# Editing a nanobody against a bacterial VWFA domain

The target is a VWFA domain-containing protein from Alphaproteobacteria, and the sequence shown may cover just one domain. Its site spans two helix ends and the neighbouring loops and strands, mixing acidic side chains, exposed backbone and small nonpolar patches.

Target sequence: MRVLACLICLLAGPALAETRQEVGLELVLLADASGSIDDMELSFQRQGYASAITDPEVLKAIQDSLYGNVAVTYVEWATNTAVVVPWTVIDGEDSARAFADALSGPPRQAYGSNAIGGALLDAKRLIETNDIIAPRAVIDFSGDSIRNSSGPSIAAARAEVLAAGIVINALPILRAEDGRRAGANLEVEYAERIIGGPGAFMVTAEGRDSFARTVRRKLVLEISGRTPAPGTGRIAAR

Starting nanobody: QVQLVESGGGLVQPGRSLRLSCAASGYTLSDYLVAWYRQAPGKQRELVASIKSSGRTNYADSVKGRFTISRDNGKNTVYLQMNSLKPEDTAVYYCNVVYFDYWGQGTQVTVSS

Residues are numbered sequentially along each chain, without an antibody numbering scheme. All structures and outcomes are computed rather than measured, with binding predicted from a model's score for the interface. Each round edits the best design so far, called the reference, and is compared with it.

## Round 1: V98->L

Binder V98, in CDR3, rests against target P135, and leucine lengthens it by one carbon. The edit is predicted to diminish binding. The model finds no reliable placement for the variant. Crowding near P135 in the starting pose is one possible reason.

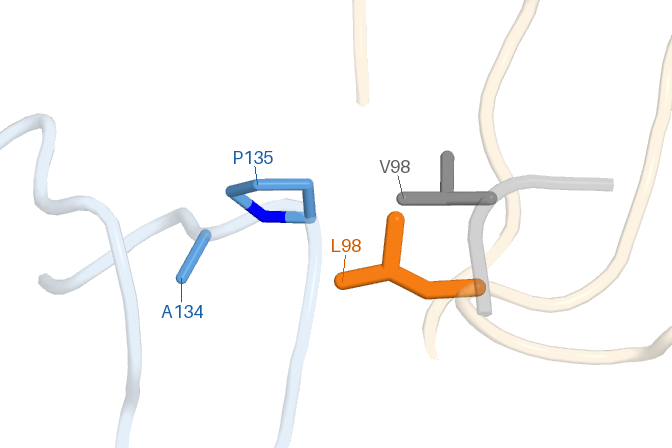
V98->L near target A134 and P135, with the old side chain in gray, the new one in orange and target residues in blue. The close-ups each come from a single predicted structure, whose polar contacts are dashed; the text follows the consensus of the predictions, so the two can differ.

## Round 2: N58->P

Proline replaces binder N58, a CDR2 residue that lies against target R20. The result is a predicted loss. The complex is too uncertain to show new contacts, so the cause remains open, although proline removes a polar side chain and restricts the backbone.

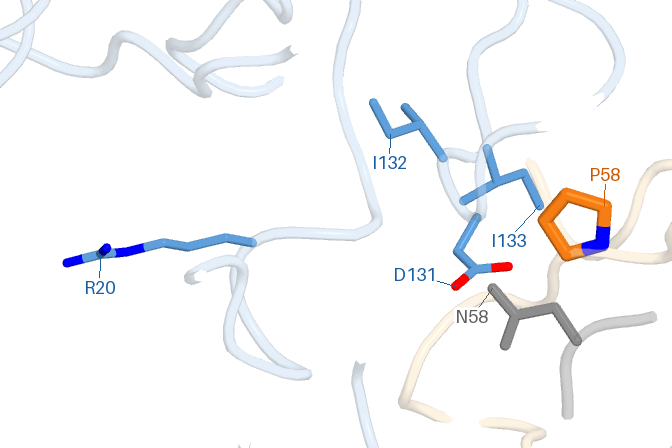
N58->P beside target R20, D131, I132 and I133.

## Round 3: Y32->H + V98->T + Y99->P + F100->L

In CDR1, binder Y32 hydrogen-bonds to the backbone of target A163 and touches A164. In CDR3, V98 meets target P135, F100 covers A164 and G165, and Y99 bonds to E26 while lying across P135, R136, A137 and G165.

This combination is inferior by the score and has no dependable pose. Replacing three large aromatic side chains may strip away much of the packing, but no single edit can be blamed.

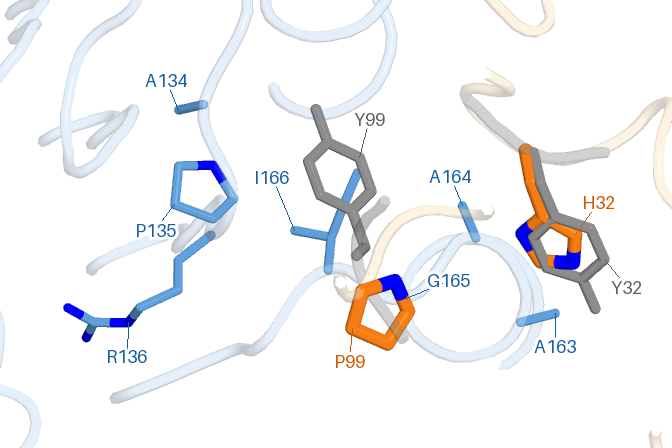
Y99->P and Y32->H, overlaid on the reference pose, near target P135, R136, A163 and A164.

## Round 4: S54->N + R56->N + Y99->W + F100->L

Binder S54 and R56, in CDR2, hydrogen-bond to the backbone of target E128 and T129 respectively, and R56 forms a salt bridge with target D131. Binder Y99 and F100 cover the patch around target G165.

Together the edits are predicted to destabilize the complex. New contacts cannot be assigned. Neutral asparagine cannot keep the salt bridge, which may contribute alongside the reshaped CDR3.

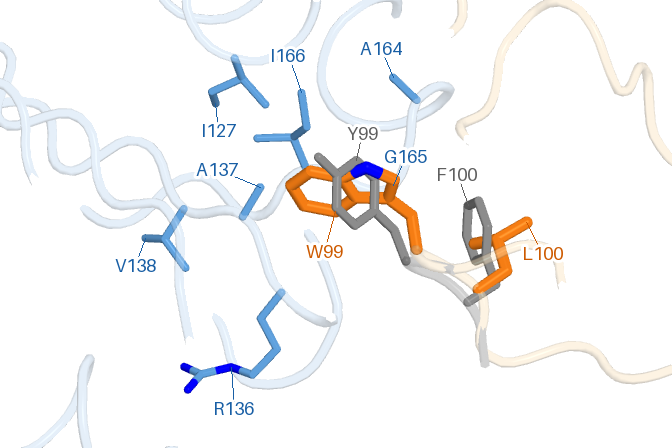
Y99->W and F100->L, overlaid on the reference pose, near target R136, A137, A164 and G165.

## Round 5: S50->M + K52->Y + R56->Q + F100->H

In CDR2, binder S50 only grazes target I133, whereas K52 hydrogen-bonds to the backbone of target I127, N130 and I132 and to the N130 side chain. Binder R56 pairs with target D131, and F100 lies on A164 and G165.

The set is predicted to impair binding, and no clear arrangement emerges. Lysine's compact ammonium group can serve several carbonyl oxygens at a helix end, a role that tyrosine probably cannot fill. The other edits may also matter.

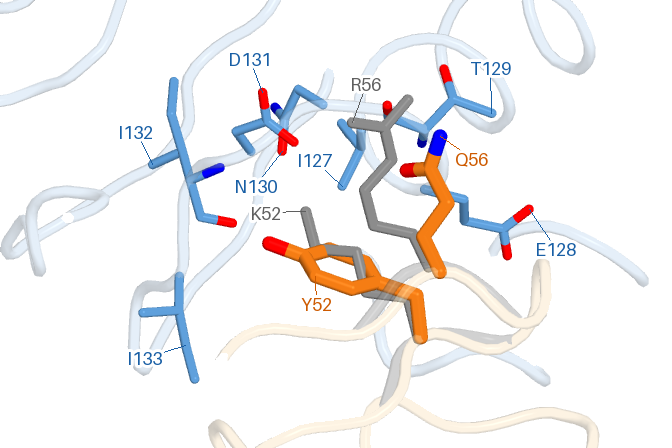
K52->Y and R56->Q, overlaid on the reference pose, along target I127 to I133.

## Round 6: L33->I + S53->Y + R56->K + V98->Y

Binder L33, in CDR1, touches target I133, and S53, in CDR2, hydrogen-bonds to target E128. Binder R56 engages T129 and D131 of the target, while V98 sits against P135.

A predicted loss follows, with the nanobody's position unresolved. Lysine preserves the charge at 56, but two tyrosines in place of small residues could be hard to accommodate.

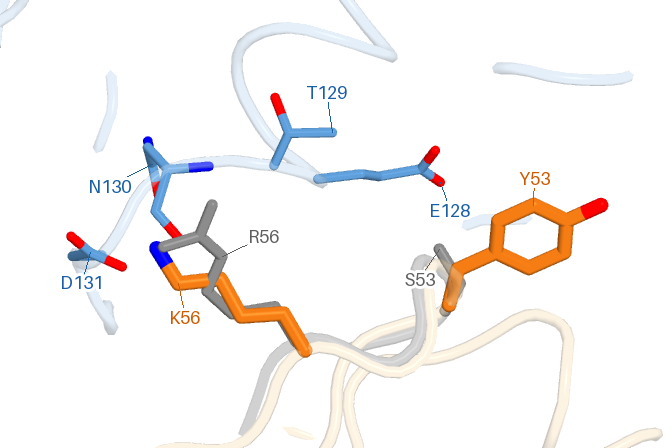
S53->Y and R56->K, overlaid on the reference pose, beside target E128 to D131.

## Round 7: S54->H

The small binder residue S54, which bonds to the backbone of target E128, becomes histidine. By the score, the variant is inferior. It yields no trustworthy contacts, though a ring plausibly fits less well than serine this close to the target's main chain.

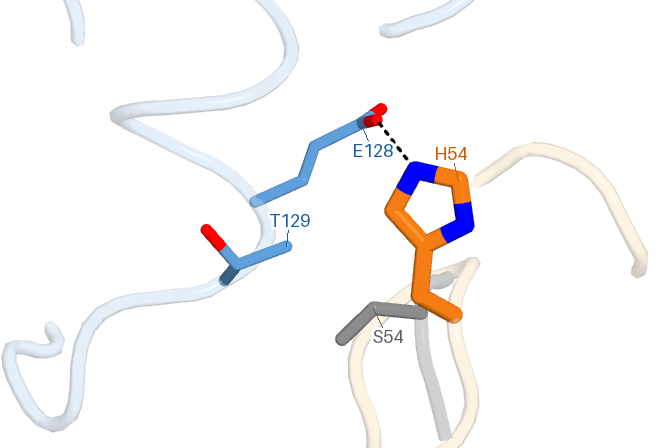
S54->H next to target E128 and T129.

## Round 8: K52->F + R56->H + Y99->R + F100->V

Binder K52 and R56 hold the target stretch from I127 to I132 through polar contacts. Binder Y99 bonds to target E26 and shares the surface around G165 with binder F100.

These edits are predicted to diminish binding. The model does not settle on a pose. Losing both CDR2 cations is a plausible cause, but the round cannot separate the four effects.

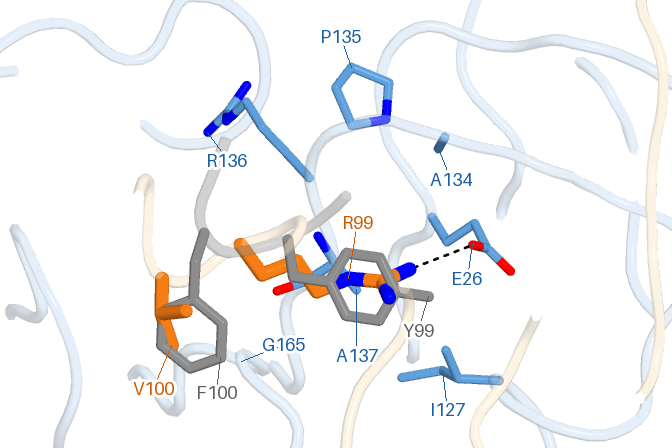
Y99->R and F100->V near target E26, P135, R136, A137 and G165.

## Round 9: S53->R

Binder S53 hydrogen-bonds to target E128, and arginine brings a positive charge to this acidic partner. The edit is predicted to destabilize the complex, and no credible geometry is obtained. Arginine may be too long for a gap that serine already spans, despite the complementary charge.

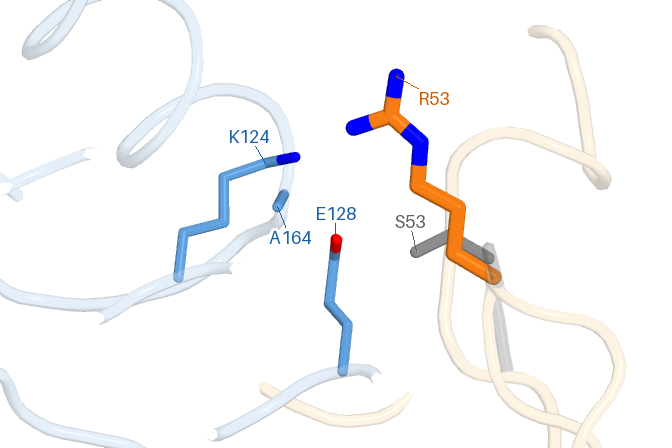
S53->R with target K124, E128 and A164.

## Round 10: Y99->L

Leucine replaces binder Y99, which bonds to target E26 and covers P135 to A137 and G165. This brings a predicted loss. The binding mode is uncertain, but leucine is shorter and has no polar tip, so it probably cannot serve this partly polar patch.

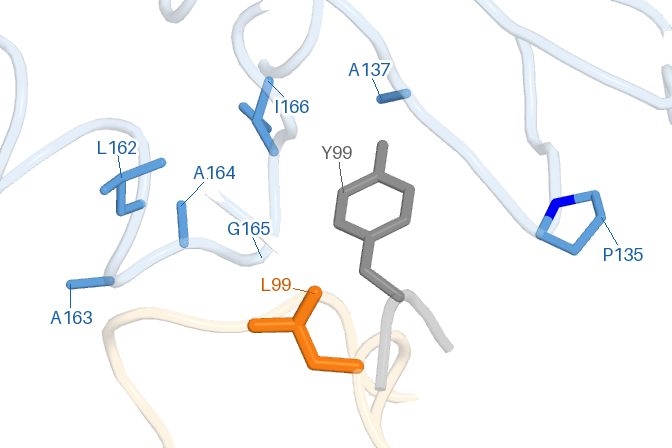
Y99->L, overlaid on the reference pose, near target P135, A137, G165 and I166.

## Round 11: Y99->R

The same binder tyrosine, with its bond to target E26 and its packing around A137, becomes arginine. The edit is predicted to boost binding, and the variant becomes the reference.

The pose shifts. Binder R99 forms salt bridges with target E26 and E128, hydrogen-bonds to the backbone of A164, and lies along A137, G165 and I166. Arginine likely suits the site because its long chain offers packing while its charged tip donates hydrogen bonds. The same edit appears in round 8, which suggests that its companions account for that loss.

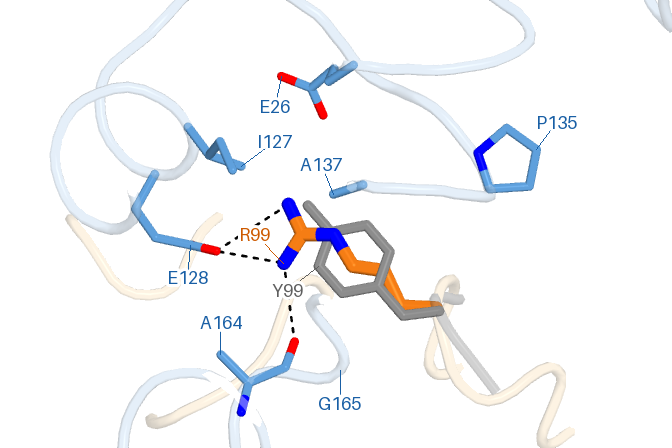
Y99->R among target E26, E128, A137, A164 and G165.

## Round 12: Y32->I + L33->D + N58->P + F100->K

In the shifted pose, binder Y32 touches target A163, L33 meets I133, N58 only brushes D131, and F100 covers A164 and G165. The combination is predicted to improve binding, and all four edits join R99 in the reference.

Binder K100 hydrogen-bonds to the backbone of target A163 and rests on G165, while P58 packs against D131. Binder I32 has no persistent contact, and D33 sits near the like charge of target E128. Binder S54 and R56 gain packing against target T129. Meanwhile R99 loses both salt bridges, and binder K52 loses one it had acquired with target E26.

Lysine at a helix end and closer CDR2 packing may outweigh these costs, but the contacts explain the gain only partly and single out no edit. Proline at 58, unfavourable in round 2, seems to depend on its context.

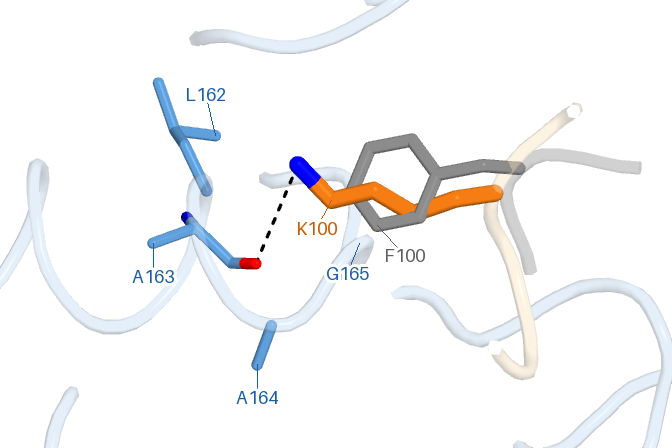
F100->K beside target L162, A163, A164 and G165.

## Round 13: V98->L

Binder V98 now makes only glancing contact with target I133, A134 and A164. With leucine, predicted binding is essentially unchanged, and the reference keeps valine.

L98 skims target A134, P135 and A164. Elsewhere, binder P58 gains contact with target I133, and R99 loses contact with I166. Position 98 appears less tightly engaged than in round 1, which may explain why leucine is now tolerated.

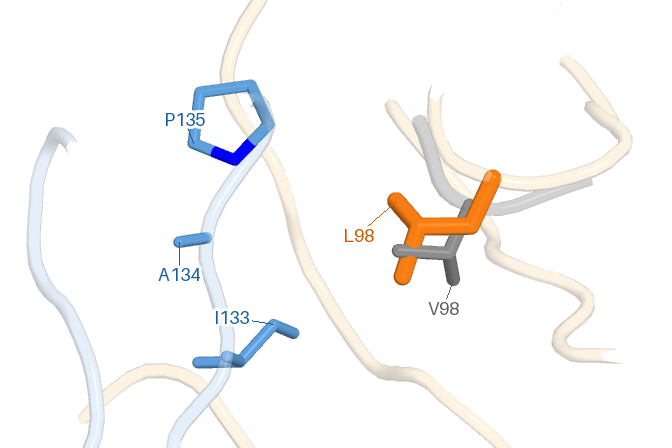
V98->L near target I133, A134 and P135.

## Round 14: S53->R + P58->N + V98->P + R99->Y

Binder S53 bonds to target E128, P58 lies on D131, and V98 is only lightly engaged. Binder R99 runs along target R136, A137, G165 and I166 and bonds to the A164 backbone.

The predicted loss is large, and the variant cannot be placed reliably. It undoes the edit favoured in round 11 and repeats the one disfavoured in round 9. Both probably contribute, and proline may also distort CDR3.

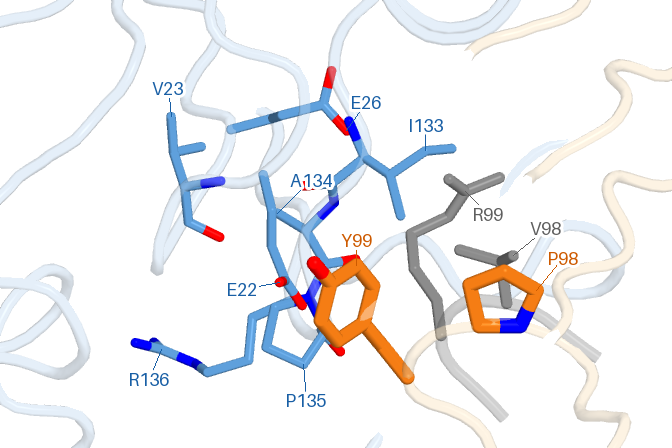
R99->Y and V98->P, overlaid on the reference pose, near target E26, A134, P135 and R136.

## Round 15: S50->F + K52->N + S53->K + K100->I

Binder S50 sits against target I133, K52 bonds to the backbone of I127, N130 and I132, and S53 bonds to E128. Binder K100 reaches the backbone of target A163.

The variant is far inferior by the score, with no well-defined complex. Asparagine may be too short to replace K52, and isoleucine has no side-chain donor, so bonds at both helix ends could be lost. Added bulk at 50 and 53 may compound this.

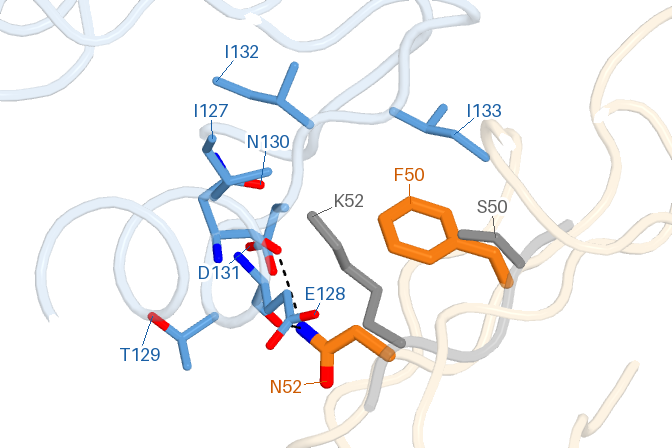
K52->N and S50->F along target I127 to I133.

## The resulting design

The best design is the one from round 12, carrying Y32->I + L33->D + N58->P + Y99->R + F100->K. It shows a large predicted gain over the start, and its interface is modelled with moderate confidence.

Final nanobody: QVQLVESGGGLVQPGRSLRLSCAASGYTLSDIDVAWYRQAPGKQRELVASIKSSGRTPYADSVKGRFTISRDNGKNTVYLQMNSLKPEDTAVYYCNVVRKDYWGQGTQVTVSS

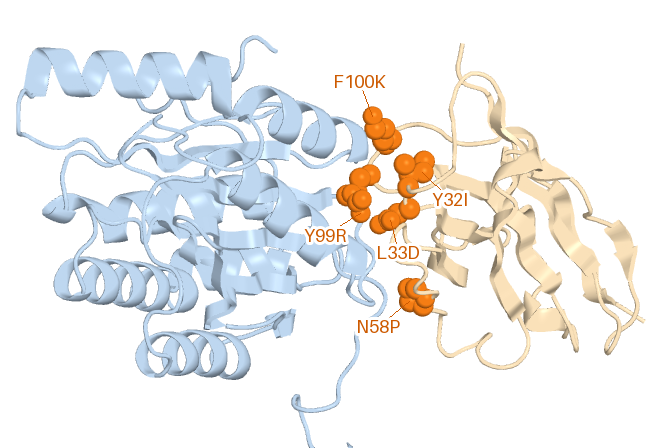
The whole final complex, with the target in pale blue, the binder in pale orange and side chains that differ from the start as orange spheres.

## What this target wants from a binder

The predictions favour long, positively charged side chains that donate hydrogen bonds to the target's exposed backbone. Arginine at binder position 99, reaching target A164 and packing around A137, has the clearest support. Binder K52 at target I127, N130 and I132, and K100 at A163, fit the same pattern, while R56 pairs with target D131. Those three positions are only ever edited in groups, so their individual worth is inferred.

The predictions also favour small serines at binder 53 and 54, beside target E128. Binder L47 and S50 cover target I133, and the backbone of binder Y59 and A60 bonds to target Q21. Preferences at binder 58 and 98 appear to vary with the pose and neighbouring edits.

The changes to avoid, by these predictions, are bulky residues at 53 or 54, a shorter nonpolar residue at 99, and combinations that remove K52 or R56. Positive charge alone does not suffice, and seems to help only where the side chain's length matches the distance to its partner.